# Side-chain edits in a minibinder against RsfS

The target was the bacterial ribosomal silencing factor RsfS.

Target sequence: MQAKQQALLCASYALDKKAFDVRLLDVTGKSSLTDFLLIVSGGSDRQVGAIAESIELGMKKEHDVMPLAVEGKQEGRWVLLDYGDVMVHVFQQAVRQYYDLEGLWTEAPEVPIEEIEGA

Starting binder sequence: SREERIREVLELARQVLEVAERLERSGLSTPLSQIMTIFAERTVERGEKALRRQSDEQLEIGIQGRSDFIREFERKLQ

Backbone model:
């Protein structure tokens, strides 16, 4: 499965649980960690947990893809799902504003919202 | 107090750097530990002056997030 396609699938599962402020950044050649960053928000620790679970279960059940690592899931403030070529960050809204993670990648091309919501 | 929380954020940022360095030396670095290193370095570099501009809510978020990271990753080192 291509990395961008995998990222778009993760985004669709996040949207199923009403994730908001969804951004997908192409960091290919700009990061040694991954190729695509999917960054989404939830309004509460419970919604962050539900979003992360929707992604993880949807990818596993429908596409037979599991993350290499999952971090922060117990607390529901910042969950990282590491799929290797795609990293998914699920934040509580206030925590996302505090860290401004996408500010590390200001020059990275962003996948247009039309591709994200059309997936 | 607010001044105590500001000092706590700086102390926690220094602890994040120490934990992240130990993870790196042990071959246990993760994407999250590398990202948290960047943020902790910025916090220490900018110092208390920058933290005085944060709201009480922002200080609490910063304390909680750094504490969560330290706790989780110290377990991995043991």
């Amino acid at each position: 499965m291509q990395a961008k396609q995998q990222a778009l699938l993760c985004a669709s599962y996040a949207l199923d649980k009403k994730a908001f402020d969804v951004r997908l950044l192409d960091v290919t050649g700009k990061s040694s960690l991954t190729d695509f960053l999917l960054i989404v928000s939830g309004g509460s620790d419970r919604q962050v947990g539900a979003i992360a679970e929707s992604i993880e279960l949807g990818m596993k059940k429908e596409h037979d893809v599991m993350p290499l690592a999952v971090e922060g899931k117990q607390e529901g403030r910042w969950v990282l799902l590491d799929y290797g070529d795609v990293m998914v960050h699920v934040f509580q809204q206030a925590v996302r504003q505090y860290y401004d993670l996408e500010g590390l990648w200001t020059e990275a091309p962003e996948v247009p919202i039309e591709e994200i919501e059309g997936a | 107090s607010r001044e105590e929380r500001i000092r706590e954020v700086l102390e926690l940022a220094r602890q994040v750097l120490e934990v992240a360095e130990r993870l790196e030396r042990s071959g246990l670095s993760t994407p999250l530990s590398q990202i948290m290193t960047i943020f902790a370095e910025r916090t220490v570099e900018r110092g208390e002056k920058a933290l005085r501009r944060q709201s009480d809510e922002q200080l609490e978020i910063g304390i909680q997030g750094r504490s969560d990271f330290i706790r989780e990753f110290e377990r991995k080192l043991q």

All structures and effects on binding described here were predicted by computation, and none was measured.

## Contacts around target Y98 and W78

The first variant applied I61M to the starting design, the initial template. Binder I61, in helix 4, rested against target A94, V95 and Y98. Predicted affinity decreased sharply, and the template was kept. Methionine reached the same residues, and binder F69 gained contact with target W78, so the contacts did not explain the loss. The branched, less flexible isoleucine may have fitted this surface better.

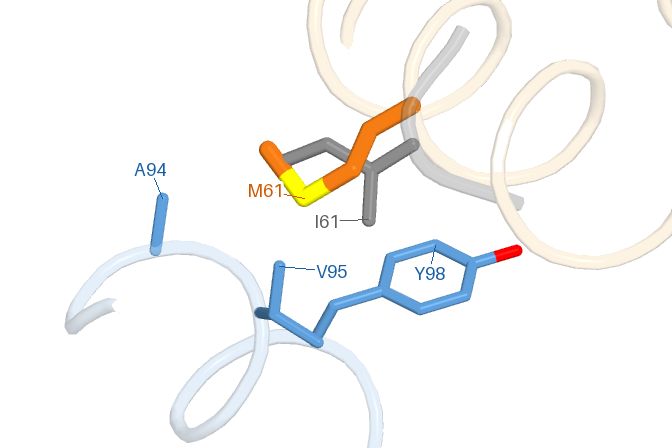
I61M beside target A94, V95 and Y98, with the old side chain in gray, the new one in orange and target residues in blue. In every panel, a dashed line is a polar contact in that particular model; the text goes by what most predictions agree on, which may be fewer bonds.

L32A shortened a leucine in binder helix 2 that touched target E71, W78 and L80. The edit lowered predicted affinity and was dropped. Alanine retained only the E71 contact, while binder Q34 met target L33 and binder E72 came near the like-charged target E71. Giving up hydrophobic contact without a compensating bond was the likely cost.

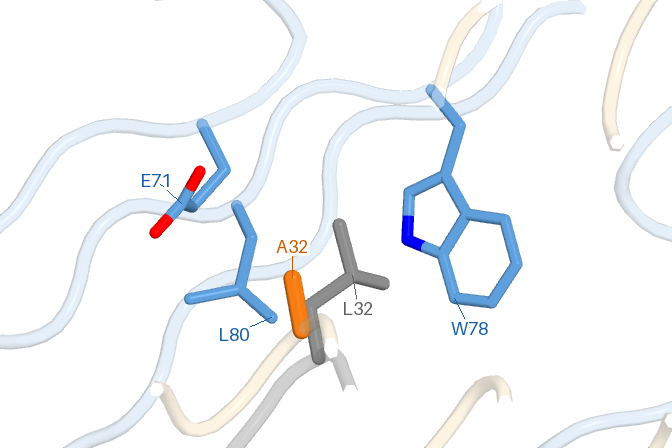
L32A with target E71, W78 and L80.

I61Y placed an aromatic ring at the binder position that contacted target A94, V95 and Y98. A large decrease in predicted affinity left the template unchanged. Tyrosine touched only A94. Elsewhere, binder F69 met target W78, and binder E72 lay against the like-charged target E71. The ring probably could not settle into the space that isoleucine occupied.

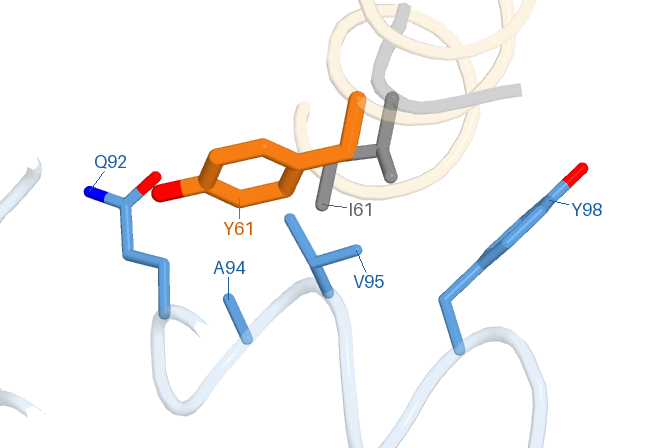
I61Y with target Q92, A94, V95 and Y98.

## Binder helix 2 near target L104 and L33

In F39P, proline replaced a helix 2 phenylalanine that lay against target Y99, L101 and L104. Predicted affinity fell steeply, and the edit was discarded. Proline kept Y99 but lost both leucines, although binder P31, R66 and F69 gained packing with target L80, Y98 and W78, respectively. Lost hydrophobic surface and proline's tendency to disrupt helices could both have contributed.

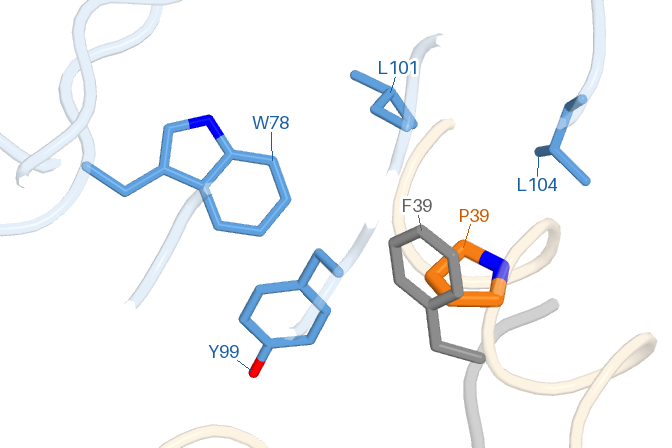
F39P with target W78, Y99, L101 and L104.

I38F enlarged the neighboring binder residue, which only grazed target L104. The variant had far lower predicted affinity than the template and was set aside. Phenylalanine made fuller contact with L104, so the contacts offered no explanation for the decrease.

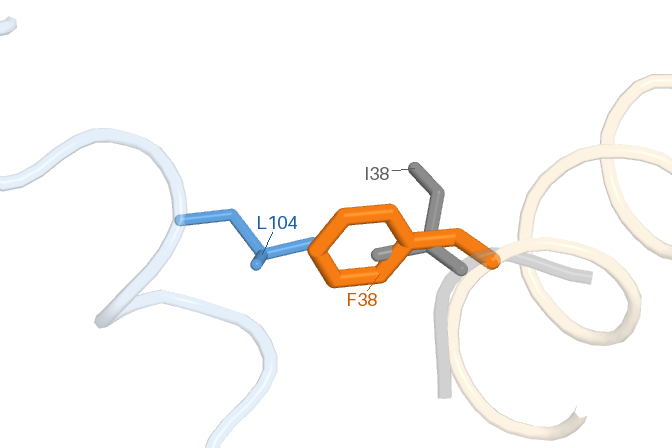
I38F beside target L104.

Q34L put a hydrophobic side chain in place of a helix 2 glutamine that had marginal contact with target L33. Predicted affinity decreased greatly, and glutamine was retained. The variant could not be placed reliably on the target, leaving its contacts and the cause uncertain.

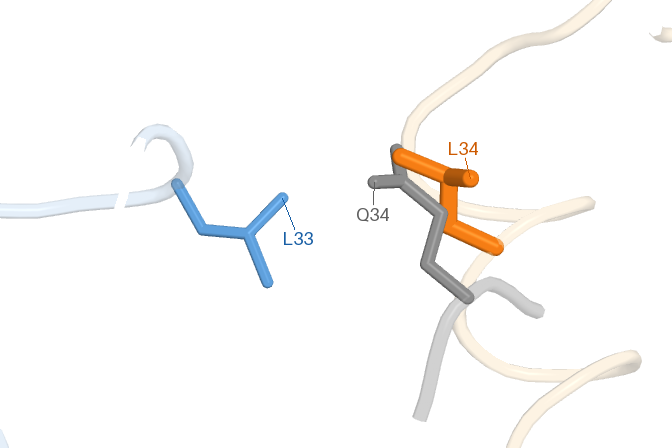
Q34L near target L33, with the variant laid onto the earlier design's pose.

F39Y added a hydroxyl to the binder ring that touched target Y99, L101 and L104. This brought a large decrease in predicted affinity, and the template stood. Tyrosine formed a hydrogen bond to the Y99 backbone and still touched Y99 and L104, but lost L101. The new bond probably did not repay the lost packing and the burial of a polar group.

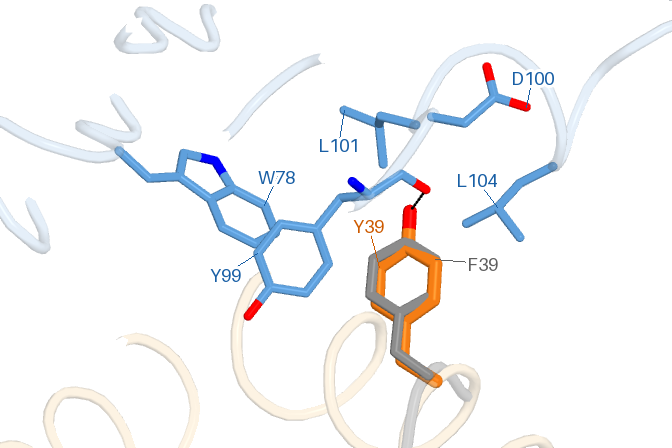
F39Y with target W78, Y99, D100, L101 and L104.

## The aromatic surface and nearby target E71

G65M introduced a side chain in binder helix 4, where glycine had scarcely reached target Y99. Predicted affinity increased, and this variant became the template. Methionine contacted target R77, W78, V95 and Y99. Binder F69 also met target W78, though binder E72 approached the like-charged target E71. The long nonpolar side chain likely filled vacant space, and replacing glycine may also have steadied the helix.

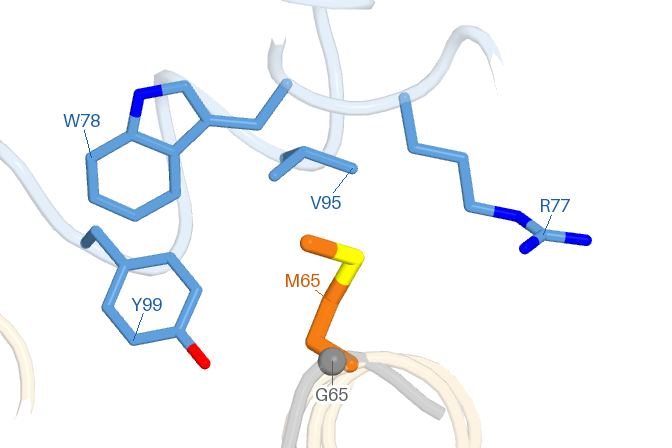
G65M with target R77, W78, V95 and Y99.

On the G65M template, I35V trimmed a helix 2 isoleucine that touched target W78. Predicted affinity decreased, so isoleucine stayed. Valine still contacted W78, and no lost partner accounted for the result. The smaller side chain may have filled the space less completely.

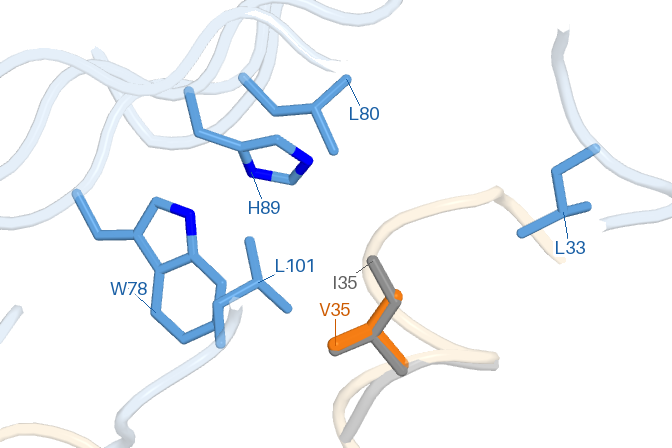
I35V with target L33, W78, L80, H89 and L101.

L32S replaced the binder leucine that lay against target E71, W78 and L80 and, in this template, hydrogen-bonded to E71 through its backbone. Predicted affinity was essentially unchanged, and the edit was not adopted. Serine made a hydrogen bond to E71 but lost the leucine's packing, and binder T30 lost its own packing against E71. The polar side chain may have compensated in a way alanine could not, although the two were tested on different templates.

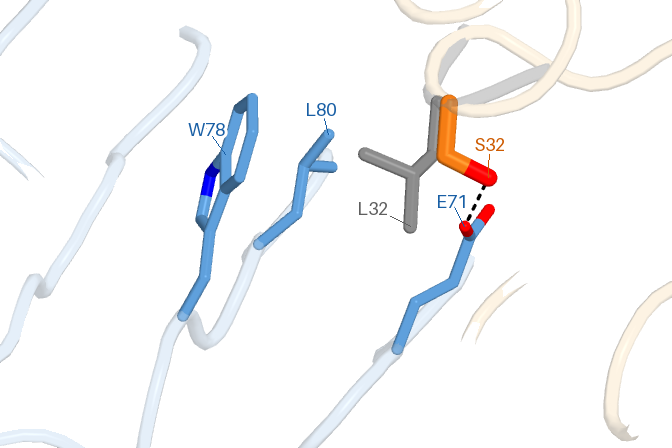
L32S with target E71, W78 and L80.

F73W enlarged a ring in binder helix 4 that only brushed target E71. There was no appreciable change in predicted affinity, and the template was kept. Tryptophan donated a hydrogen bond to E71, and binder K76 formed a salt bridge with the same residue. Such polar interactions compete with water, which may explain the lack of net benefit.

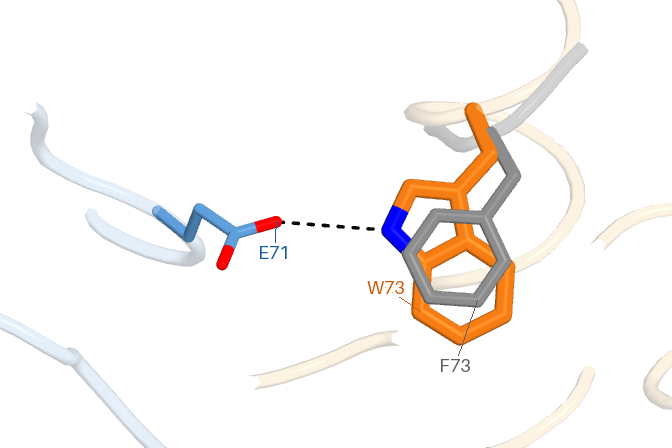
F73W beside target E71.

R66W exchanged a helix 4 arginine that hydrogen-bonded to target Y98. Predicted affinity went down, and arginine was retained. Tryptophan lay against target Y99 instead, while binder F39 gained contact with target W78. The added packing apparently did not make up for losing the hydrogen bond or the positive charge.

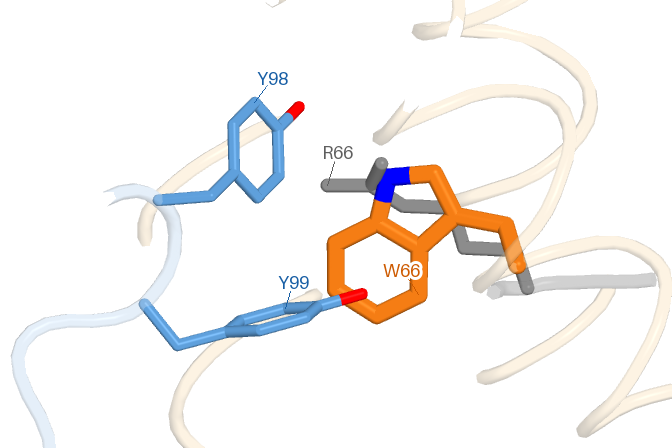
R66W with target Y98 and Y99.

## The acidic patch at target E71 and E75

E72I removed a negative charge in binder helix 4 that sat near target E71 and E75. Predicted affinity rose, and the edit joined G65M in the template. Isoleucine made contact with target E75, although binder R71 now lay near the like-charged target R77. Relief of repulsion between acidic side chains was the likely reason, perhaps helped by the new packing.

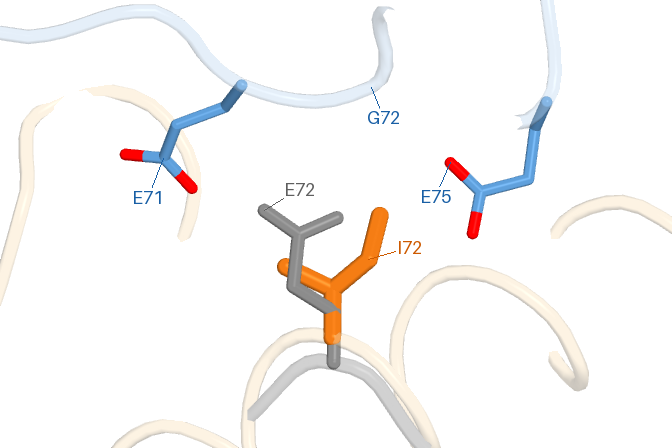
E72I with target E71, G72 and E75.

## Binder helices 2 and 4 across the target face

I35V was next applied to the G65M/E72I template, in which binder I35 still touched target W78. Predicted affinity again decreased, and the edit was dropped. Valine kept the W78 contact, binder R75 gained a salt bridge with target E75, and binder P31 lost contact with target L33. The repeated result suggested that isoleucine's extra carbon improved the fit.

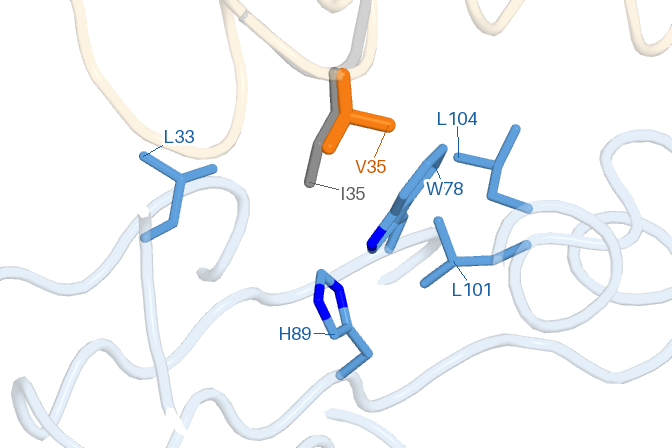
I35V with target L33, W78, H89, L101 and L104.

I38F was also applied to this template, where binder I38 had little contact with target L104. Predicted affinity stayed about level, and the template remained. Phenylalanine again rested against L104, while binder R66 lost packing with target Y98. The contacts did not explain why an edit so costly in the starting design was neutral here, but its effect appeared to depend on the surrounding sequence.

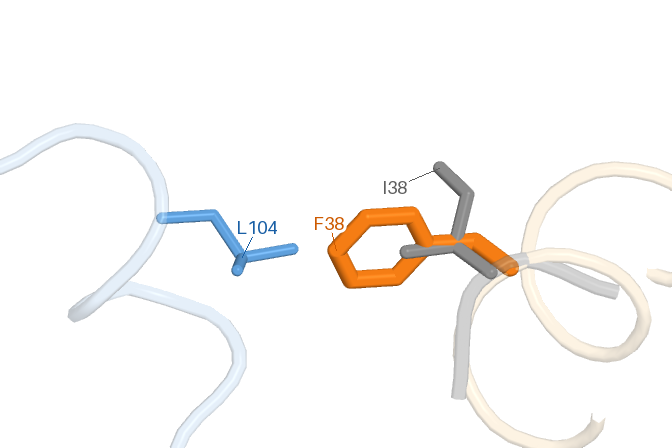
I38F next to target L104.

M36V shortened a helix 2 methionine that contacted target W78. The variant showed increased predicted affinity and became the template. Valine itself had no persistent target contact. Binder L32 gained a backbone hydrogen bond to target E71 and binder R75 a salt bridge with target E75, while binder P31 lost target L33. The benefit was probably indirect, with the smaller residue perhaps leaving its neighbors room to settle.

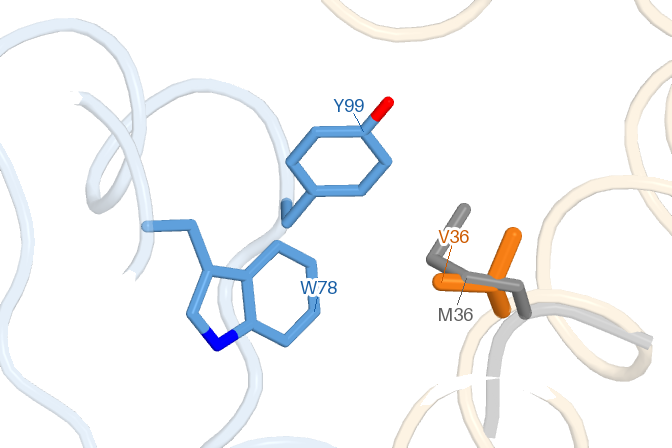
M36V with target W78 and Y99.

On the template now carrying M36V, R66D reversed the charge of the binder residue that hydrogen-bonded to target Y98. Predicted affinity dropped sharply, and the edit was discarded. No dependable binding arrangement emerged, so new contacts could not be assigned. Together with R66W, the result suggested that arginine's reach, charge or hydrogen bond mattered here.

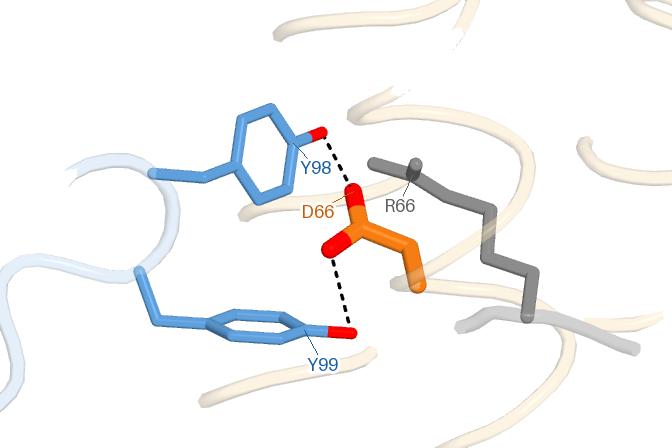
R66D with target Y98 and Y99.

L32I moved the branch point of the binder leucine that touched target E71, W78 and L80 and made a backbone hydrogen bond to E71. Predicted affinity decreased, and leucine stayed. Isoleucine kept the packing partners but lost that bond. Binder T30 also lost its hydrogen bond and packing with target E71, and binder Q54 its hydrogen bond to target Y98, while binder P31 regained target L33. Branching closer to the backbone may have shifted the binder enough to disturb these polar contacts.

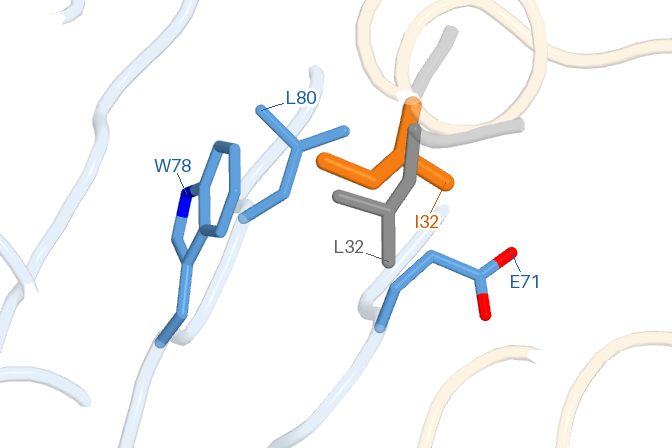
L32I with target E71, W78 and L80.

## The whole interface

The best design carried M36V/G65M/E72I, and its predicted affinity was far higher than that of the starting design. Its interface was modelled with confidence.

Final binder sequence: SREERIREVLELARQVLEVAERLERSGLSTPLSQIVTIFAERTVERGEKALRRQSDEQLEIGIQMRSDFIRIFERKLQ

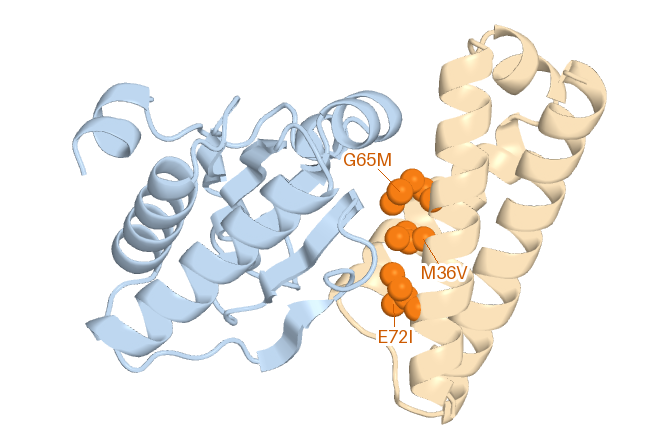
The whole final complex, with the target in pale blue, the binder in pale orange and the side chains changed by M36V/G65M/E72I as orange spheres.

The predictions favored closely fitted nonpolar side chains over target W78, L80, V95, Y98, Y99, L101 and L104. On the binder, these were isoleucine at 35 and 61, phenylalanine at 39 and methionine at 65. Leucine suited position 32 better than alanine or isoleucine, although a hydrogen-bonding serine was tolerated. At 36, valine was preferred to methionine once M65 and I72 were present, despite making no steady contact.

Around this core, the predictions favored arginine at binder position 66, bonded to target Y98, and uncharged isoleucine at 72, beside the target's acidic patch. The final model also had hydrogen bonds from binder T30 to target E71 and binder Q54 to target Y98, plus salt bridges from binder D68 to target R77 and binder R71 and R75 to target E75. No edit tested those binder positions directly.

The predictions argued against acidic residues at binder positions 66 and 72, tryptophan at 66, proline or tyrosine at 39, methionine or tyrosine at 61, valine at 35 and leucine at 34. Larger side chains at 38 and 73 added contact without raising predicted affinity, so extra contact alone was a poor guide to improvement.